Designing a minibinder against a four helix bundle protein

The target is a four helix bundle protein from a Gemmatimonadota bacterium.

Target sequence: MAPYERFAAWKECHALAIRVYKVTVGFPKHELYGLTSQIRRAAFSAAVNIVEGSSRRGSTEFRRFLDIALGSLSEVGYILRFARELELLNPSEWKELNDRQQRARYLTWKLYESVSRHTKSFTALDRPRPPSTA

Starting binder sequence: MNLTGKTVTVEVKDKNGNYIILKFQIVNVKEEKDGSLELISIALSEENLPKVPQRKPLEATLTIDGKIYEAYVFIDDDLAFAKKVRQIQ

The predicted pose of the binder on its target:
Amino acid sequence: MAPYERFAAWKECHALAIRVYKVTVGFPKHELYGLTSQIRRAAFSAAVNIVEGSSRRGSTEFRRFLDIALGSLSEVGYILRFARELELLNPSEWKELNDRQQRARYLTWKLYESVSRHTKSFTALDRPRPPSTA
Amino acid sequence: MNLTGKTVTVEVKDKNGNYIILKFQIVNVKEEKDGSLELISIALSEENLPKVPQRKPLEATLTIDGKIYEAYVFIDDDLAFAKKVRQIQ
């Protein structure tokens, strides 16, 4: 098992991408190079950026790639709504994919915030402390 | 030395001041210029996680492949960020 597979964010982004690919098989063929291609790329990009960020060295690079993944997930969310309004998704498909996208977005954001938060706390540790008065 | 994928055992004080053992898998390693390491790790068990202070640097003793390290560890849910990781044997 590769280390990035332990991230809940990756698991949900990966599952979202797989389901996006399978559900969009049912999209009209004239969308193959339109909405189908766009949403598949965005969903796949979210998972891939978590993988790439985790294999880079250190928190700064990881955070940068997590930010890119969040952008891709926002794109997925918009395209899902657009596809729903065009009636390309039945209510069950829309609910499933929307729930998955929101969960993937939340977990990826949580990971991003955790990586950011620890850096700030360690920086404060290195600062000189006022003398204790006691 | 590539520690990615290895298990790290983290000994820290819990909220009551008692020493407690946590286990993580190392998912990211960076070596700093001063020879210390930065580790990003994810919990192998959630059992003891609620007992430790969250989101603040804690002094910790780490064990990786039988080697002992001192470090500061920041625990945030199931993630552990270790800095100033130095072997002390």

All structures and outcomes here come from computation, and none was measured by experiment.

Q: What does Gln25Glu/Arg55Lys/Tyr72Phe/Lys84Tyr do to the starting binder?

A: Predicted binding is essentially unchanged. Glu25 gains a salt bridge to target Arg6 while Tyr84 gives one up with target Asp126, so the effects may cancel. The starting binder remains the parent, the best design so far, which is replaced only when another outperforms it.

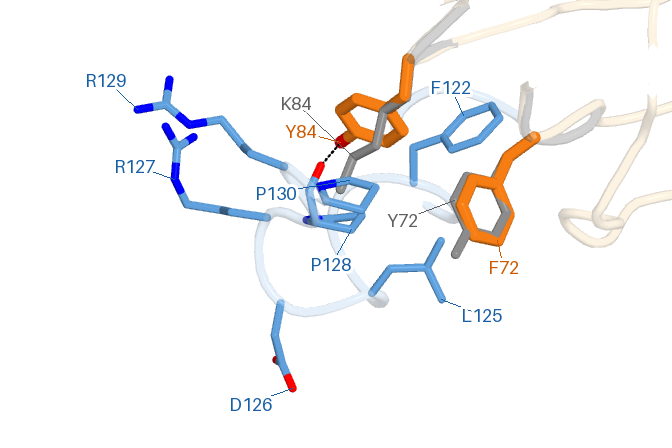
Tyr72Phe and Lys84Tyr, with old side chains gray, new ones orange, and target residues including Phe122, Asp126 and Pro128 blue. The close-ups each come from a single predicted structure, whose polar contacts are dashed; only those that persist from model to model count as bonds in the text.

Q: How does Val29Thr/Lys30Glu/Asp77Asn/Lys83Asn fare?

A: It underperforms in silico. Glu30 and Asn83 add hydrogen bonds to target Gly58 and His118, but position 30 stops touching target Arg57. Losses elsewhere, including binder Lys84's salt bridge, may also offset the new bonds.

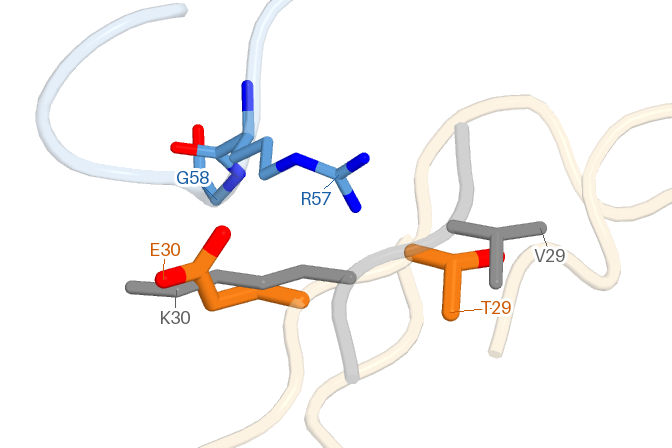
Lys30Glu and Val29Thr beside target Arg57 and Gly58.

Q: What about Phe74Leu/Leu79Tyr?

A: Predicted binding is sharply reduced, and no reliable complex emerges. In the parent, Phe74 lies against target Arg117, His118, Ser121 and Phe122, and Leu79 against target Phe7 and Leu111. Leucine may cover too little of the first patch, or tyrosine may crowd the second.

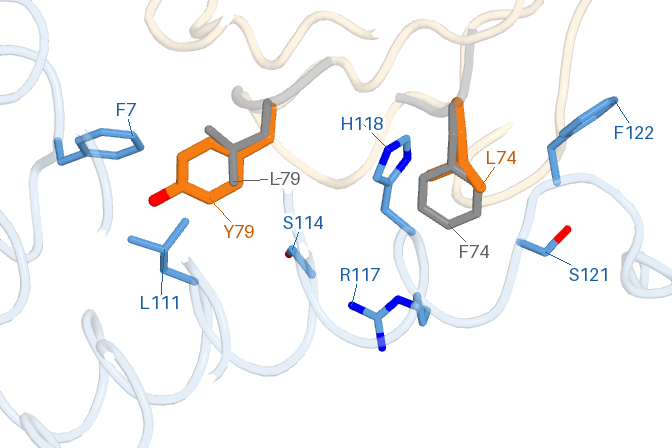
Leu79Tyr and Phe74Leu with target Phe7, Leu111, His118 and Phe122.

Q: What follows from Gln25Asp/Ile42Leu/Phe74Leu/Phe81Met?

A: The set is predicted to be strongly deleterious, leaving the binder's placement uncertain. It removes the rings of both Phe74 and Phe81 from around target His118, a plausible cause, though no substitution is isolated.

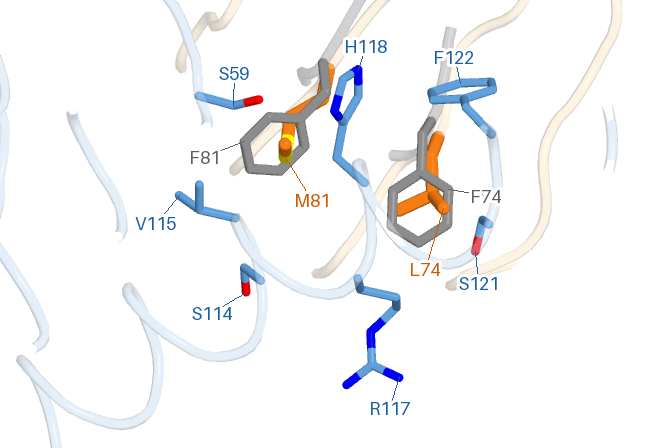
Phe81Met and Phe74Leu near target Ser114, Val115, His118 and Phe122.

Q: How does Glu38Leu/Tyr72Gln compare with the parent?

A: It underperforms badly in silico, without a dependable pose. Leucine cannot reproduce Glu38's side-chain hydrogen bond to target Ser59, and glutamine probably suits target Phe122 and Leu125 less well than the Tyr72 ring.

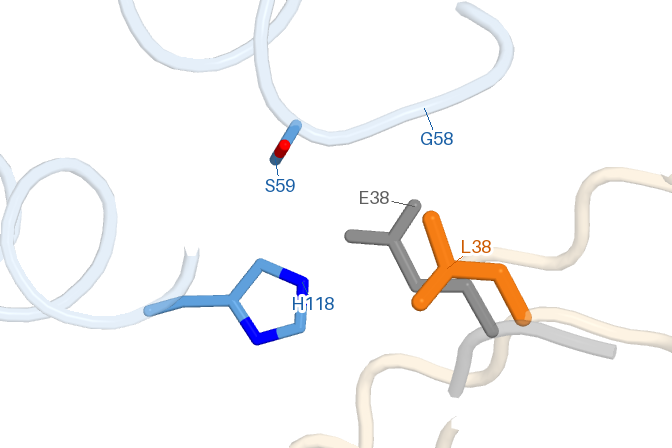
Glu38Leu near target Gly58, Ser59 and His118.

Q: And Ile42Glu/Phe74Asn?

A: The pair is predicted to destabilize the complex greatly, and the new contacts cannot be assigned. The parent's Ile42 rests on target Arg6 and Phe7. Glutamate could pair with that arginine, but losing hydrophobic surface at both positions probably costs more.

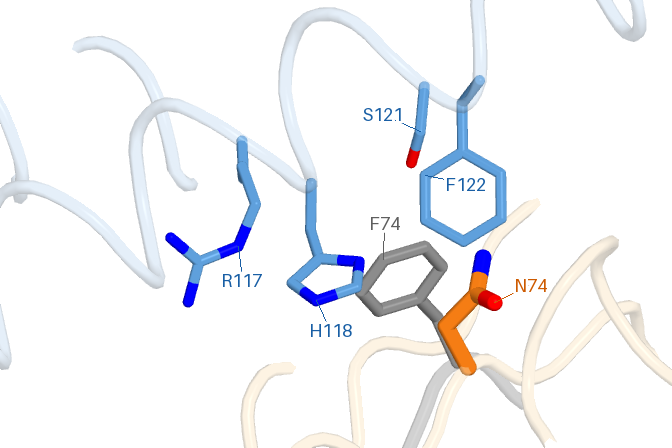
Phe74Asn with target Arg117, His118, Ser121 and Phe122.

Q: What happens with Asn28Arg/Arg55Trp?

A: Predicted binding is much reduced, with no clear docking arrangement. Binder Asn28 hydrogen bonds to the backbone of target Ser54, Arg56 and Gly58, a close fit that a long arginine probably cannot copy. Tryptophan's bulk beside target Arg117 may also contribute.

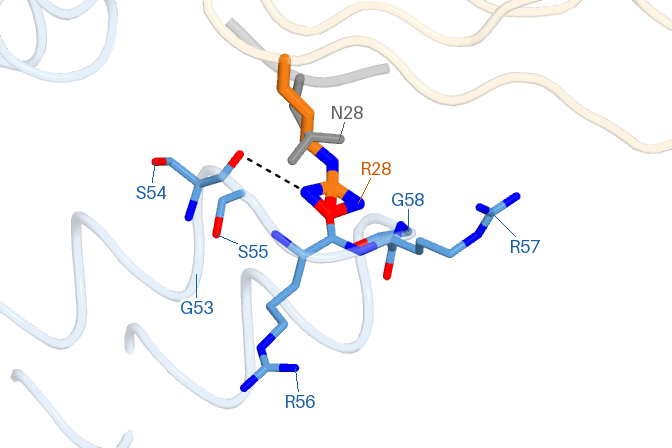
Asn28Arg beside the target stretch from Gly53 to Gly58.

Q: What does Gln25Tyr do alone?

A: It outperforms the parent in silico and is carried forward. Glutamine's hydrogen bond to target Arg6 gives way to one with the backbone of target Met1, while the ring lies against target Pro3 and Arg6. Tyrosine seems to offer both reach and a broad packing surface.

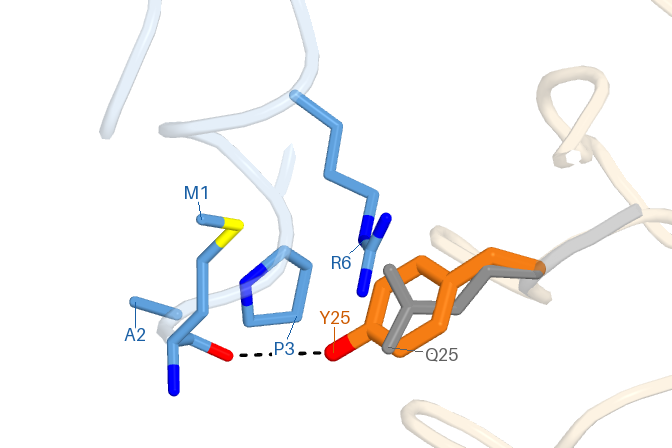
Gln25Tyr with target Met1, Pro3 and Arg6.

Q: How does Val29Phe/Glu38Arg turn out?

A: It is predicted to be highly deleterious. Phe29 settles against target Arg57, but Arg38 loses glutamate's hydrogen bonds to target Ser59 and only grazes target His118. That lost anchor is the likelier cause.

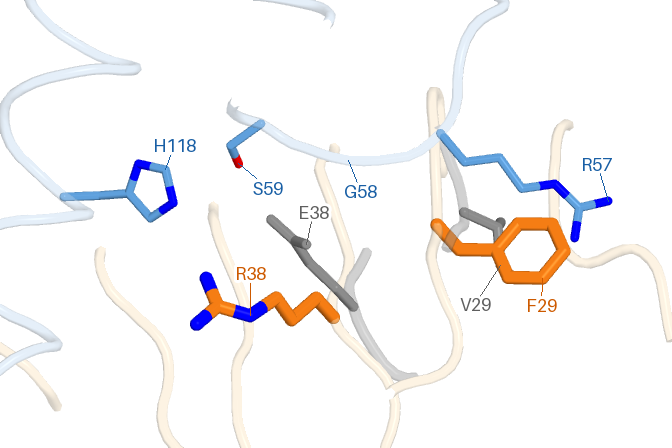
Glu38Arg and Val29Phe near target Arg57, Ser59 and His118.

Q: What comes of Ile42Met/Pro57Ile/Tyr72Phe/Leu79Lys?

A: The design underperforms by a wide margin in silico and cannot be placed with confidence. Lys79 may bring a charge too near the hydrophobic target residues Phe7 and Leu111, though the other substitutions could share the blame.

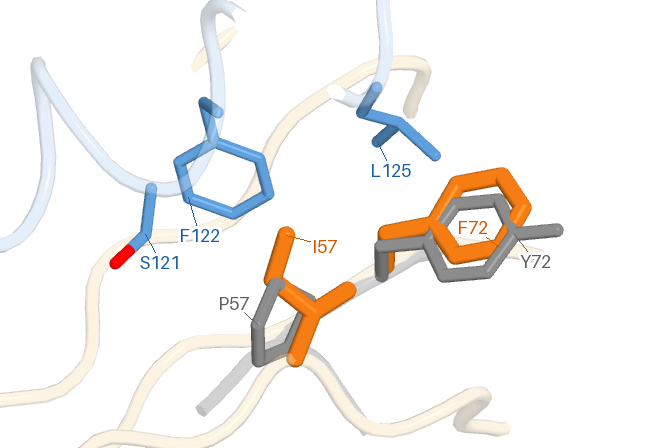
Pro57Ile and Tyr72Phe with target Ser121, Phe122 and Leu125.

Q: What about Thr4Val/Lys83Arg?

A: Predicted binding is improved, making this the new parent. Arg83 keeps lysine's contact with target Phe122 and adds a hydrogen bond to target His118. Val4 meets target Pro3 as threonine does, but with a wholly nonpolar side chain. Either could explain the gain.

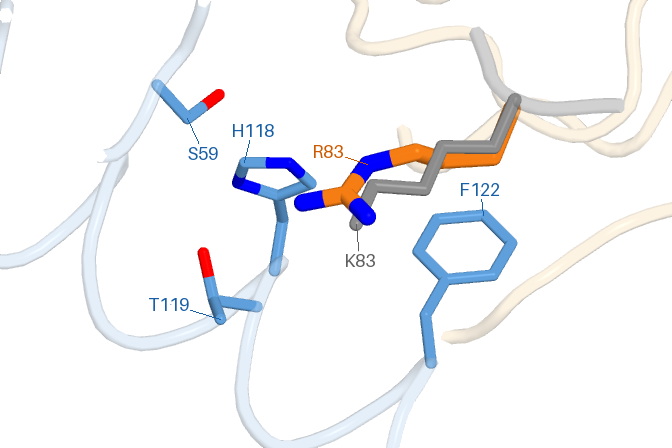
Lys83Arg near target His118, Thr119 and Phe122.

Q: What is the effect of Ile42Thr/Ser45Asp/Phe74Tyr/Asp77Glu?

A: The set is predicted to stabilize the complex, and all four are kept. Thr42 preserves packing against target Arg6 and Phe7 and hydrogen bonds to that arginine, as the backbone of binder Ala43 now does. This may be the gain, since Tyr74 keeps the same neighbours, Glu77 retains a salt bridge to target Lys110, and Asp45 makes no lasting contact.

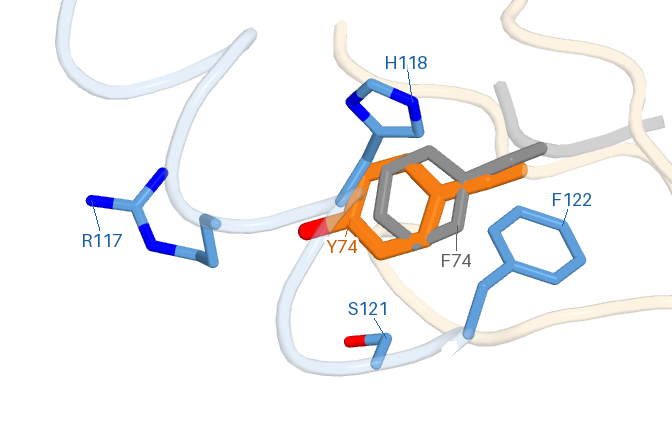
Phe74Tyr with target Arg117, His118, Ser121 and Phe122.

Q: How does Tyr25Glu/Pro57Ile/Glu70Gln/Lys84Asn fare?

A: Predicted binding is reduced. Glu25 forms a salt bridge with target Arg6 but loses the bond to target Met1, and binder Thr42 and Ala43 lose theirs to Arg6. The charge pair apparently does not repay these losses.

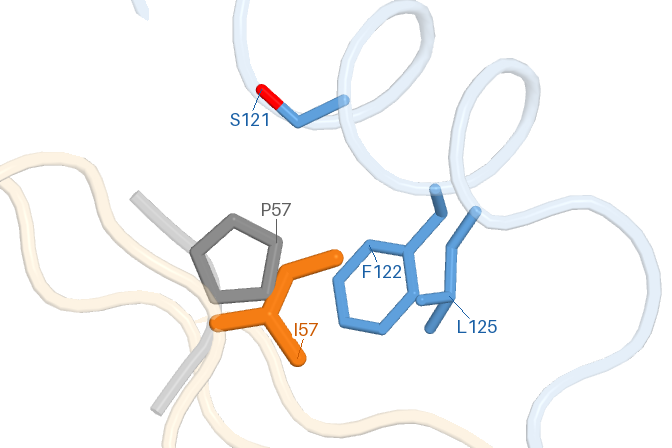
Pro57Ile beside target Ser121, Phe122 and Leu125.

Q: What if Tyr25Gln/Tyr74Phe/Glu77Asp/Arg83Lys restores four starting residues?

A: The design falls far below the parent in silico. Gln25 bonds to target Arg6 in place of Met1, Asp77 loses the salt bridge to target Lys110, and Lys83 lacks arginine's hydrogen bonds to target His118 and Thr119. The shorter side chains may not reach.

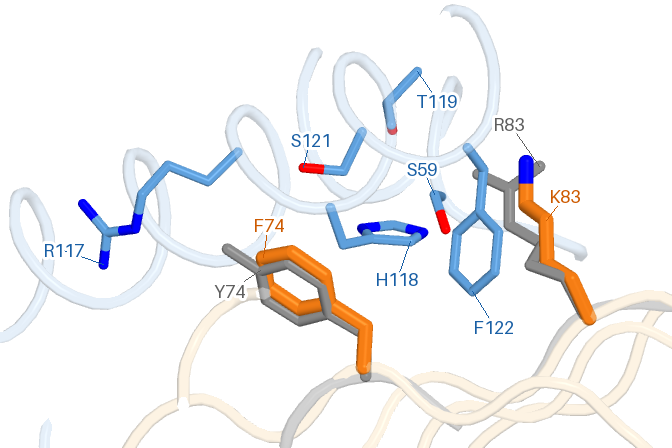
Tyr74Phe and Arg83Lys near target Arg117, His118, Thr119 and Phe122.

Q: And Lys30Tyr/Leu44Tyr?

A: This pair is predicted to destabilize the complex severely. Tyr30 still touches target Arg57 and Gly58, while Tyr44 finds no stable partner. The harm may be indirect: binder Asn28 loses its hydrogen bond to target Gly58, and binder Thr42 and Ala43 lose theirs to target Arg6.

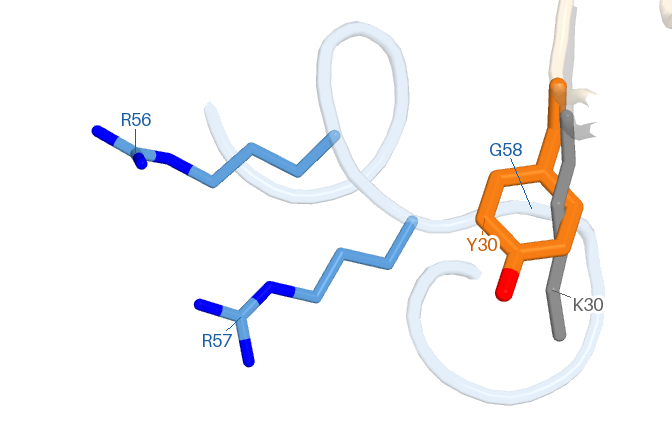
Lys30Tyr beside target Arg56, Arg57 and Gly58.

Q: What does Tyr72Phe do alone?

A: It is predicted to be neutral, so Tyr72 stays. Both rings rest on target Phe122 and Leu125, suggesting that the hydroxyl adds little.

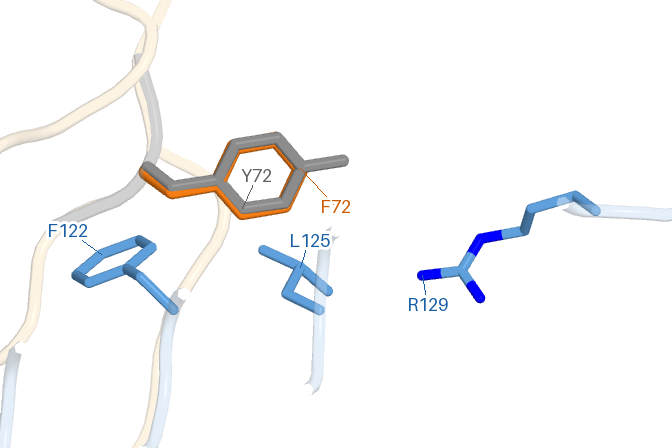
Tyr72Phe with target Phe122, Leu125 and Arg129.

Q: How does Val4Phe/Tyr25Leu compare?

A: Predicted binding is greatly reduced. Phe4 still meets target Pro3. Leu25 touches target Met1 and Arg6 but lacks tyrosine's hydrogen bond, and binder Thr42 parts from target Phe7. Hydrophobic contact alone may be insufficient at position 25.

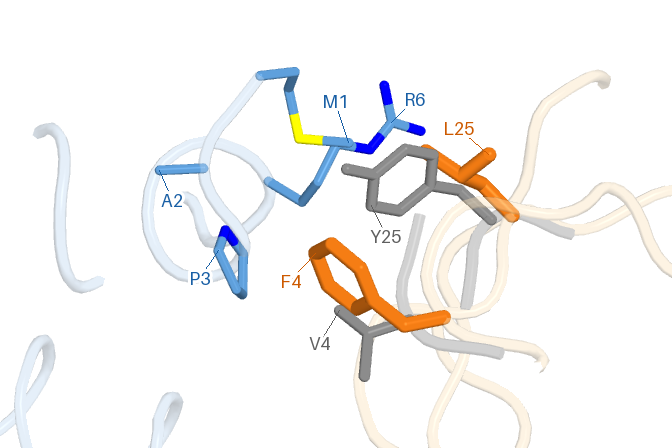
Tyr25Leu and Val4Phe near target Met1, Pro3 and Arg6.

Q: What happens with Ala60Ile/Arg83Glu?

A: It underperforms heavily in silico. Glu83 keeps contact with target His118 and Phe122 but loses the hydrogen bond to target Thr119. That hardly explains so large a drop. The charge reversal may matter, or Ile60, which has no persistent target contact, may strain the fold.

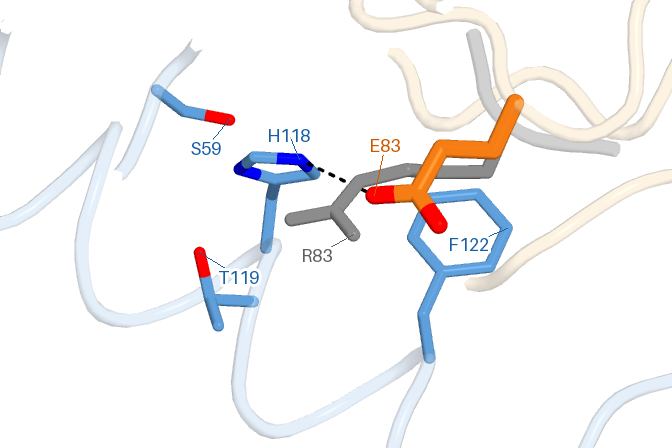
Arg83Glu near target His118, Thr119 and Phe122.

Q: What is the effect of Lys84Arg?

A: Predicted binding is about unchanged, and the parent stands. Lysine only brushes target Leu125 and Asp126, whereas arginine packs against the first and forms a salt bridge with the second. Such contacts between loops may be too mobile to add much.

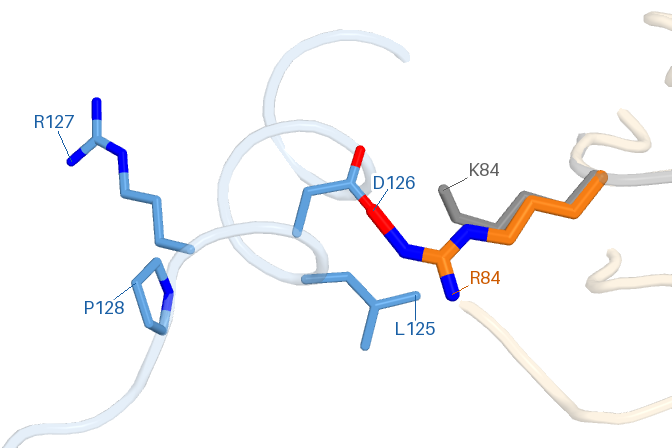
Lys84Arg beside target Leu125 and Asp126.

The best design carries Thr4Val/Gln25Tyr/Ile42Thr/Ser45Asp/Phe74Tyr/Asp77Glu/Lys83Arg. It far outperforms the starting binder in silico, and its interface is predicted with confidence.

Final binder sequence: MNLVGKTVTVEVKDKNGNYIILKFYIVNVKEEKDGSLELISTALDEENLPKVPQRKPLEATLTIDGKIYEAYVYIDEDLAFARKVRQIQ

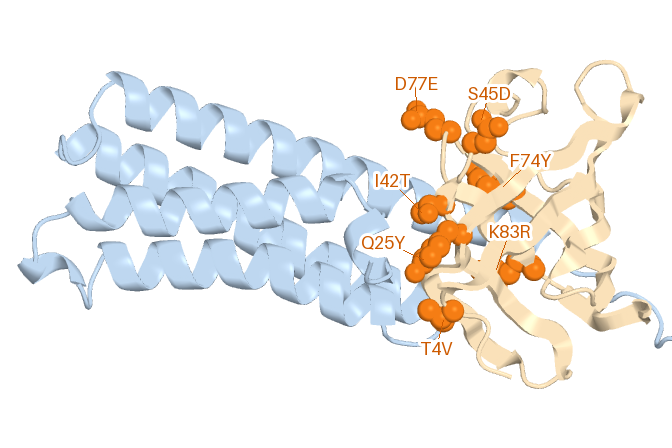
The final complex, with the target pale blue, the binder pale orange, and side chains that differ from the start as orange spheres.

Along the target helix from Lys110 to Phe122, the predictions favor aromatic rings at binder positions 72, 74 and 81, with either tyrosine or phenylalanine at 72. Polar partners surround them: binder Asp76 and Glu77 pair with target Arg117 and Lys110, and binder Arg83 bonds to target His118 and Thr119.

Near the target's N-terminus, they favor side chains that both pack and hydrogen bond, namely binder Tyr25 and Thr42, alongside nonpolar Val4, Val27 and Leu79. For target Ser54 to Ser59, they favor keeping the hydrogen bonds of binder Asn28 and Glu38.

They argue against removing the binder's central rings, placing arginine at 28 or 38, or putting an acid at 83, and an extra salt bridge at 84 brings no clear gain. Most of these lessons come from combined substitutions, and only Gln25Tyr is shown to improve predicted binding by itself.